# Reading a nanobody interface on a PqqD family protein

An acidic side chain marks this site: a helical glutamate of the target, touched by three consecutive residues of the starting nanobody's CDR3 loop. The target is a PqqD family protein from Myxococcota, possibly just one domain of it.

Target sequence: MSVRVSPRVYARAFGDEIVLLDFGVGEYFGLDPIGAEIWRRLEAGETLARIADSLVERYEVTREVALGDIVALVDEMRDKGLLEGPTH

Starting nanobody: QVQLVETGGGLVQAGGSLRLSCAASGNTSIIKRMGWYRQAPGKQRELVAAIRRRGITNYADSVQGRFTISRDNAKNAVYLQMNSLTPEDTAVYFCNANPSYLIWFPGYDQYWGQGTQVTVSS

Predicted starting complex, target first:
């Protein structure tokens, strides 16, 4: 449902992409333009459902497809320690 | 262990069309995103279009409305339909496959095709 950006992670824009710096483990990660948009909205506290609605408006996709891509990215970011918080 | 094979490049007159194809083989179930990049002589490689496993696409501003990326999941292939071509589209086009929605991380491994030349004459 709702997730939070890890407090150890800092984002820096690089063109249409974002570089995420994880100072907790000394690693860095990149996000492509779609991933960067999702990250910015997560930082702003938007729910995954709200983010999906925004992607539907901007891209020619269904809400189900958009939500599926968002959930997949969130799961991967959580596995890498970039996001915190329960989804219960 | 993903191999990418590109086809469809060539010489075309300005205003014309080409369709690039990229077939993926090997451990294709790990692929999360595929796309096309291009590199003109003396320039940096740039993203042209990308498509995620579930279908979201994005395009460079310079090709929006002229190029369409599509995917055939059964064939593990992506296509780039290029319409209204101009000499500025001349470049080597590379197919790319990424097993992650993230880029640039420790252990990052993405796959590239050999490239196919597209030349647009005026």
């Amino acid at each position: 449902m709702s997730v939070r950006v890890s407090p150890r992670v800092y984002a820096r824009a690089f063109g249409d992409e974002i570089v995420l710096l994880d100072f907790g483990v000394g690693e860095y990660f990149g996000l492509d333009p779609i991933g960067a948009e999702i990250w910015r909205r997560l930082e702003a506290g938007e729910t995954l459902a709200r983010i999906a609605d925004s992607l539907v408006e901007r891209y020619e996709v269904t809400r189900e497809v958009a939500l599926g891509d968002i959930v997949a990215l969130v799961d991967e970011m959580r596995d890498k320690g970039l996001l915190e918080g329960p989804t219960h | 262990q993903v191999q990418l094979v590109e086809t469809g490049g060539g010489l075309v007159q300005a205003g014309g069309s080409l369709r690039l194809s990229c077939a993926a083989s090997g451990n294709t179930s790990i692929i999360k995103r595929m796309g096309w990049y291009r590199q003109a002589p003396g320039k940096q490689r740039e993203l042209v279009a990308a498509i995620r496993r579930r279908g979201i696409t994005n395009y460079a501003d310079s090709v929006q409305g002229r190029f369409t990326i599509s995917r055939d999941n059964a064939k593990n292939a992506v296509y780039l339909q290029m319409n209204s071509l101009t000499p500025e589209d001349t470049a080597v086009y590379f197919c790319n496959a990424n097993p992650s929605y993230l880029i640039w991380f420790p252990g990052y491994d993405q796959y590239w095709g050999q490239g196919t030349q597209v030349t647009v004459s005026s």

All structures and outcomes here come from a structural model and have not been verified by experiment. Numbering is sequential along each chain, with no antibody scheme applied. Every mutation is in the nanobody, and each step is compared with the parent, the best design so far.

The glutamate is the target's Glu76, contacted by the nanobody's Ser100, Tyr101 and Leu102. Next to these, Ile103 pairs its backbone with the target's strand at Gly30. The nanobody's Arg33 (CDR1) and Arg52 (CDR2) form salt bridges with the target's Asp32, while Ile56 (CDR2) lies against the target's Ile34, Tyr59, Val61 and Asp69.

## CDR3 between strand and helix

Phe105→Gln, in CDR3, leaves predicted affinity about the same. Both side chains only graze the target's Tyr28, so the aromatic ring probably contributes little in this pose. The parent is kept.

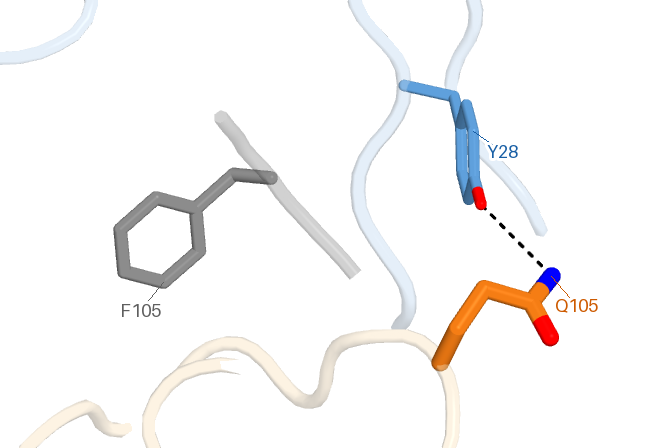
Phe105→Gln beside the target's Tyr28, with the old side chain in gray, the new one in orange and target residues in blue. Each close-up shows one of several predicted models, with close polar atoms joined by dashes; the discussion ignores those that don't recur across predictions.

With Ser100→Gly, also in CDR3, predicted affinity is higher. The serine's hydrogen bond to the target's Glu76 disappears, and glycine makes no lasting contact. Elsewhere, the nanobody's Tyr37 gains a hydrogen bond to the target's Glu17 and Ile56 reaches the target's Leu55, while Arg52 and Arg54 lose some packing. Glycine's backbone freedom may let the loop settle more favorably than the hydrogen bond allowed. This design becomes the parent.

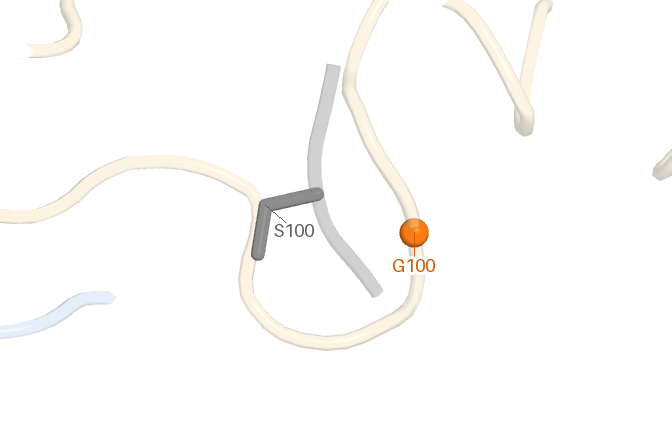
Close-up of Ser100→Gly in the nanobody.

## CDR2 and the helical surface

Arg52→Phe/Ile56→Gln/Ile103→Val is predicted to bind far more weakly. The model cannot place this variant reliably, so only the parent's contacts can be read. Phenylalanine cannot replace Arg52's salt bridge to the target's Asp32, and glutamine brings a polar amide to the target's largely nonpolar Ile34, Leu55, Tyr59 and Val61. Valine at 103 is chemically milder, but the three effects cannot be separated. None is kept.

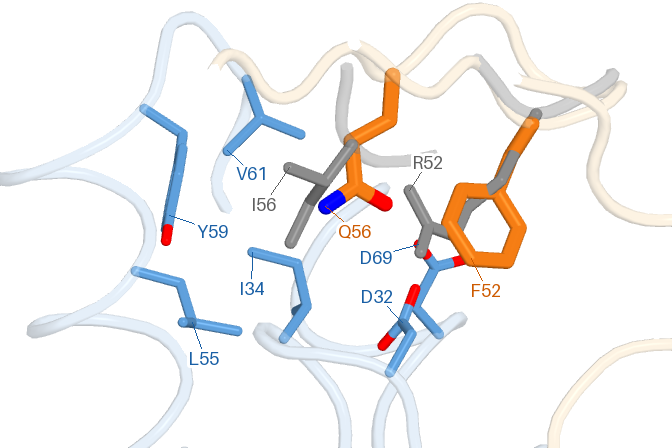
Arg52→Phe and Ile56→Gln with the target's Asp32, Ile34, Leu55, Tyr59, Val61 and Asp69.

Ile56→Met/Ile103→Thr/Trp104→Glu is predicted to bind more tightly. The longer, flexible methionine keeps the target's Ile34, Tyr59 and Val61, gives up Leu55, and extends to Val65, Ala66 and Asp69. In CDR3, Thr103 retains the backbone hydrogen bond to the target's Gly30 but packs less widely.

Glu104 gives up the tryptophan's backbone bond and most of its packing along the strand. In exchange it forms a salt bridge with the target's Lys80, despite lying near the like-charged Glu27. The nanobody's Lys32 and Arg52 also gain salt bridges, to the target's Glu76 and Asp69 respectively, although Tyr37 loses Glu17. No single mutation can claim the gain, and all three enter the parent.

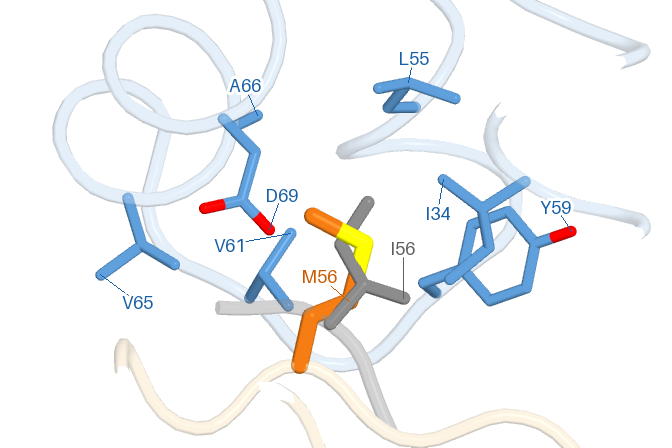
Ile56→Met among the target's Ile34, Leu55, Tyr59, Val61, Val65, Ala66 and Asp69.

Arg54→Lys, in CDR2, makes predicted affinity much lower. Arginine packs against the target's Gly68 and forms a salt bridge with Asp69, whereas lysine merely brushes Val65. The nanobody's Met56 also loses the target's Tyr59. Since the charge is unchanged, the likely difference is arginine's reach and its flat guanidinium group, which can offer a carboxylate two hydrogen bonds. Arg54 stays.

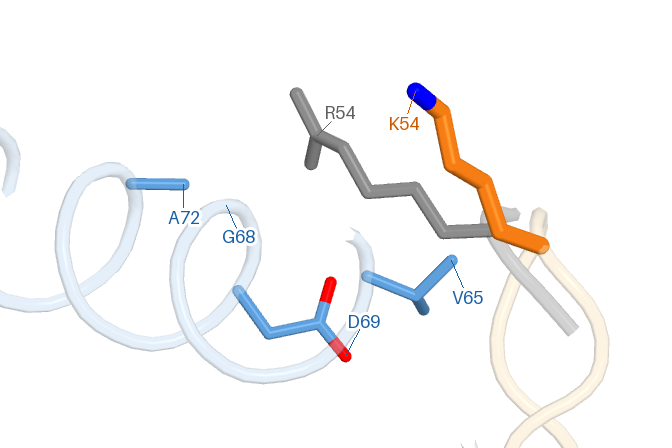
Arg54→Lys near the target's Val65, Gly68, Asp69 and Ala72.

Thr57→Ala, further along CDR2, is superior by the score. Both residues sit at the margin of the target's Ile34 and Tyr59, so direct contacts do not explain the gain. The nanobody's Met56 now reaches the target's Leu55 and Glu104 packs against Lys80, while Lys32 loses its salt bridge and Leu102 loses the target's Leu82. A smaller neighbor may help Met56 settle. Ala57 is carried forward.

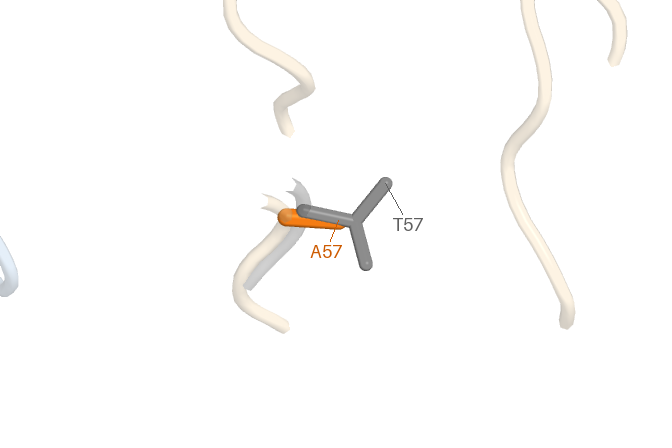
Close-up of Thr57→Ala in the nanobody.

Ala57→Ile is predicted to bind worse. Isoleucine makes no more contact with the target's Ile34 and Tyr59 than alanine does, and the result is poorer even though a few contacts appear elsewhere, including the salt bridge from the nanobody's Lys32. Threonine and isoleucine both branch at the beta carbon, which suggests that this loop prefers a small, unbranched residue here. The parent keeps alanine.

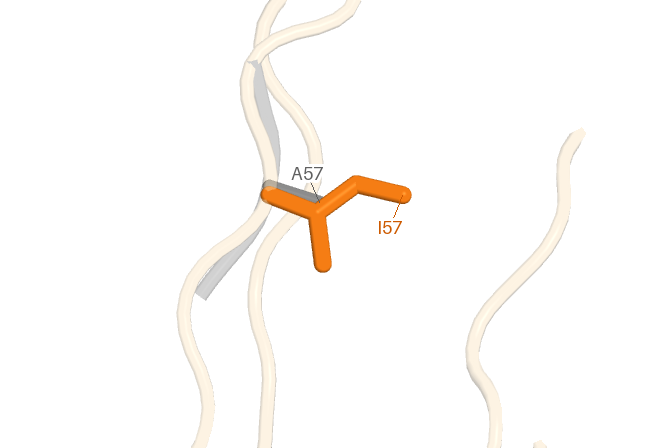
Close-up of Ala57→Ile in the nanobody.

## CDR1 and the CDR3 side chains

Ile30→Ser, in CDR1, is essentially level with the parent by the score. Neither residue touches the target consistently, so the change in polarity probably goes unfelt at the interface. It is not adopted.

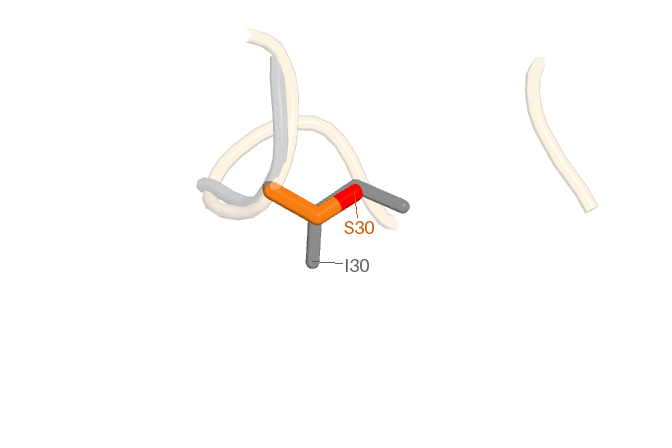
Close-up of Ile30→Ser in the nanobody.

Tyr101→Ser/Leu102→Phe/Phe105→Gly is predicted to bind about as well as the parent. Ser101 loses packing on the target's Ala72 and Glu76, but keeps the backbone hydrogen bond to Glu76 and adds another from its side chain. Phe102 fills leucine's pocket, formed by the target's Phe29, Leu31, Leu73, Glu76 and Met77, and reaches Leu82, though its backbone bond to Glu76 is lost.

Gly105 gives up the packing on the target's Tyr28 and Phe29, and the backbone bond to Tyr28, that Phe105 makes in the current parent. Gains and losses may cancel, but the pocket appears to accept an aromatic ring. The parent is unchanged.

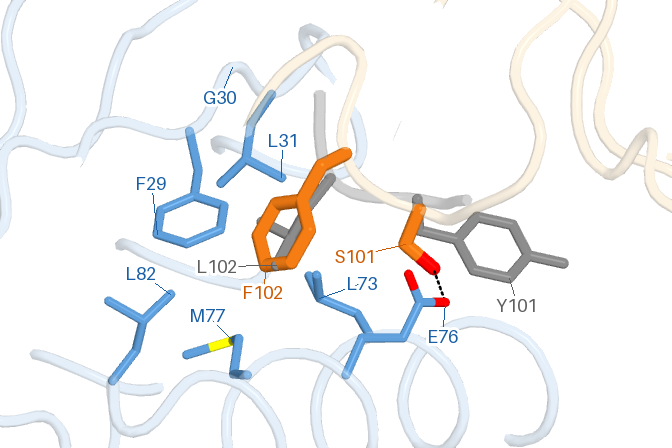
Tyr101→Ser and Leu102→Phe with the target's Phe29, Leu31, Leu73, Glu76, Met77 and Leu82.

## The edge of CDR2 near the target's Asp16

Asn58→Tyr brings no clear change in predicted affinity. Asparagine touches only the target's Ile34, while tyrosine also packs on Pro33 and Asp16 and hydrogen bonds to the latter. Contacts at an interface's edge may only repay the cost of displacing water, which would explain the lack of benefit. Asn58 remains.

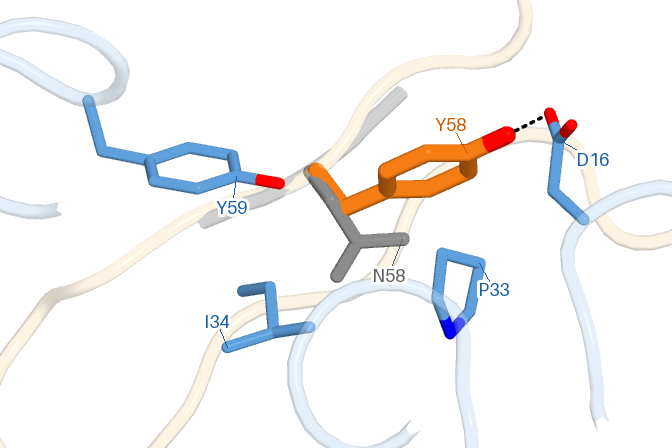
Asn58→Tyr beside the target's Asp16, Pro33, Ile34 and Tyr59.

For Asn58→Tyr/Thr103→Val/Glu104→Asp, predicted affinity is again similar to the parent's. Tyr58 makes the same hydrogen bond to the target's Asp16. Val103 keeps the backbone pairing with the target's Gly30, so threonine's hydroxyl seems dispensable, and valine looks an unlikely cause of the earlier loss with Phe52 and Gln56. The shorter Asp104 still forms the salt bridge with the target's Lys80. The parent stands.

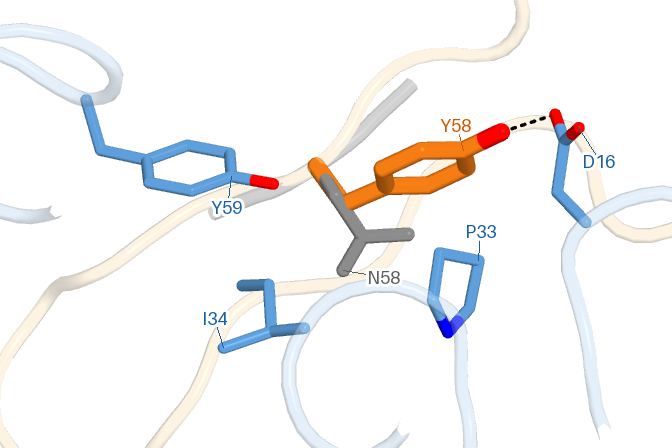
Asn58→Tyr, one of this step's three mutations, near the target's Asp16, Pro33 and Ile34.

Arg54→Gly/Asn58→Tyr/Thr103→Val is inferior by the score. Tyr58 and Val103 behave as before, but glycine loses the arginine's salt bridge to the target's Asp69 and its packing on Val65 and Gly68. Position 54 is the likeliest cause, in line with the lysine result, although this step does not isolate it. A new hydrogen bond from the nanobody's Tyr101 to the target's Asp69 may soften the loss. The mutations are dropped.

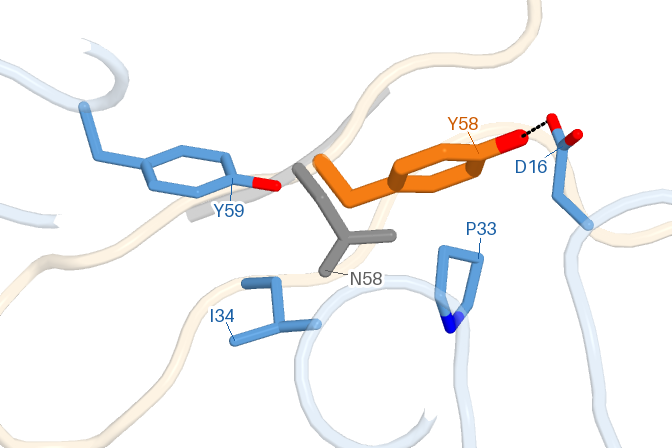
Asn58→Tyr in this step's variant, with the target's Asp16, Pro33, Ile34 and Tyr59.

## CDR3 around the target's Leu73 and Met77

Leu102→Gly is predicted to bind much more weakly. With no side chain, the residue leaves the pocket empty and makes only a backbone hydrogen bond to the target's Gly30. The whole pose shifts: the nanobody's Arg54 loses the target's Asp69, and Tyr101 loses its hold on Ala72 and its backbone bond to Glu76. New polar contacts do not compensate, suggesting that the leucine anchors the binding mode. It is retained.

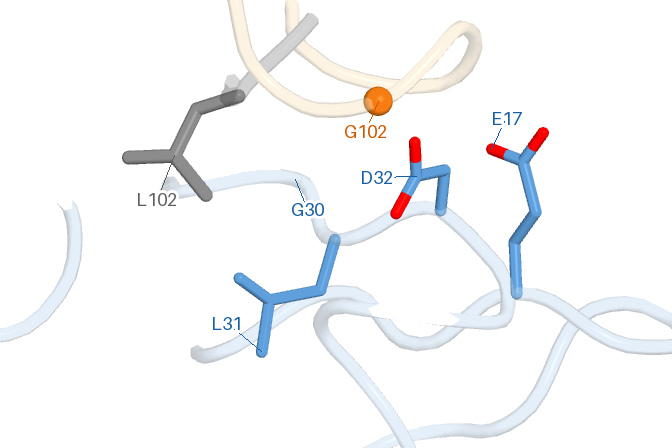
Leu102→Gly with the target's Glu17, Gly30, Leu31 and Asp32.

With Leu102→Arg, predicted affinity is far lower. No dependable pose emerges. The target's Glu76 might look like a partner for arginine, but the pocket's other walls are hydrophobic, and burying a charge among them is probably too costly. Leucine stays.

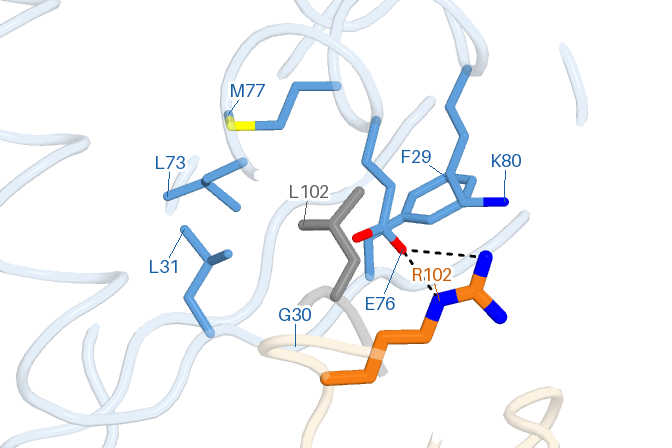
Leu102→Arg with the target's Phe29, Leu31, Leu73, Glu76, Met77 and Lys80.

Ala57→Leu/Tyr101→Pro/Phe105→Gly is predicted to bind far worse. Its placement on the target is uncertain. Proline restricts the backbone and lacks an amide hydrogen, so it could disrupt the bond that both tyrosine and serine at 101 make to the target's Glu76. Leucine adds bulk where alanine is preferred, while Gly105 was tolerated in another combination. Blame cannot be assigned firmly, and the parent is kept.

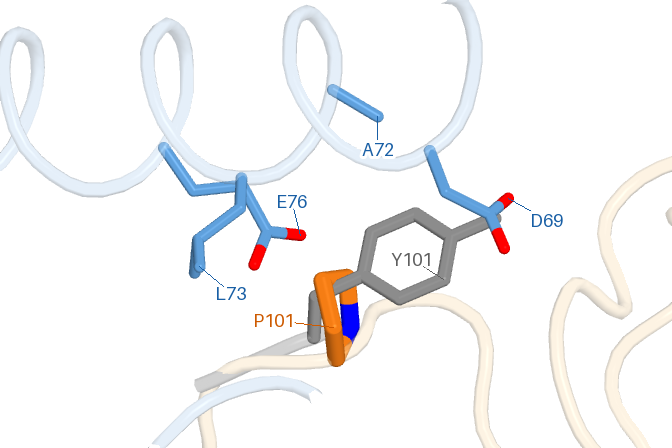
Tyr101→Pro near the target's Asp69, Ala72, Leu73 and Glu76.

Arg33→Lys/Leu102→Lys/Phe105→Leu is greatly inferior by the score. The model finds no trustworthy arrangement. Lys102 would put a charge in the hydrophobic pocket, as arginine would, and could alone account for the loss. Lys33 may also weaken the salt bridge to the target's Asp32, and Leu105 may alter packing on Tyr28 and Phe29, but neither is tested separately. None is adopted.

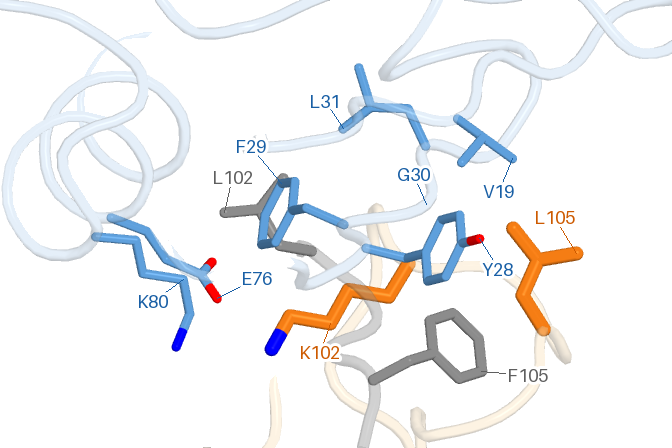
Leu102→Lys and Phe105→Leu with the target's Tyr28, Phe29, Leu31, Glu76 and Lys80.

## The whole interface

The best design carries Ile56→Met/Thr57→Ala/Ser100→Gly/Ile103→Thr/Trp104→Glu. It is predicted to bind far more tightly than the starting nanobody, and the model is confident of its interface.

Final nanobody: QVQLVETGGGLVQAGGSLRLSCAASGNTSIIKRMGWYRQAPGKQRELVAAIRRRGMANYADSVQGRFTISRDNAKNAVYLQMNSLTPEDTAVYFCNANPGYLTEFPGYDQYWGQGTQVTVSS

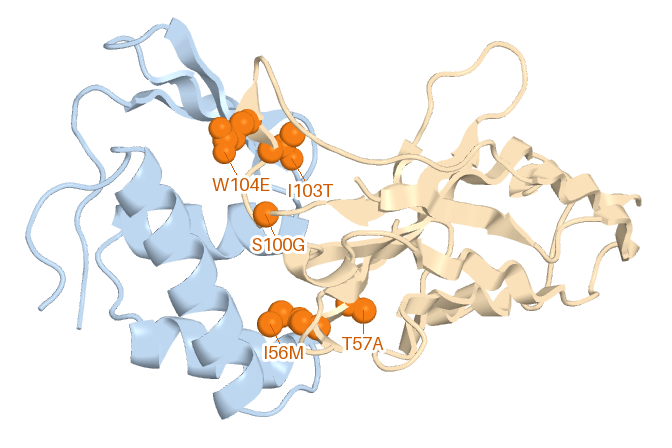
The final complex, with the target in pale blue, the nanobody in pale orange and the side chains that differ from the start as orange spheres.

The predictions favor a substantial hydrophobic side chain at nanobody position 102, leucine or possibly phenylalanine, in the pocket lined by the target's Phe29, Leu31, Leu73 and Met77. They favor arginine at 54 facing the target's Asp69, and the best design also keeps Arg33 and Arg52 against Asp32. Methionine at 56 covers the target's Ile34, Leu55, Tyr59 and Val61, and an acidic residue at 104 pairs with Lys80, though these two arrived together and their separate worth is unknown.

Small residues are preferred at nanobody positions 57 and 100, and backbone hydrogen bonds run from 101 to the target's Glu76 and from 103 to its Gly30. Positions 30, 58 and 105 appear permissive. The predictions argue against emptying the 102 pocket or placing a positive charge in it, replacing Arg54 even with lysine, and putting a beta-branched residue at 57. Proline at 101, phenylalanine at 52 and glutamine at 56 are also suspect, on evidence from combined mutations only.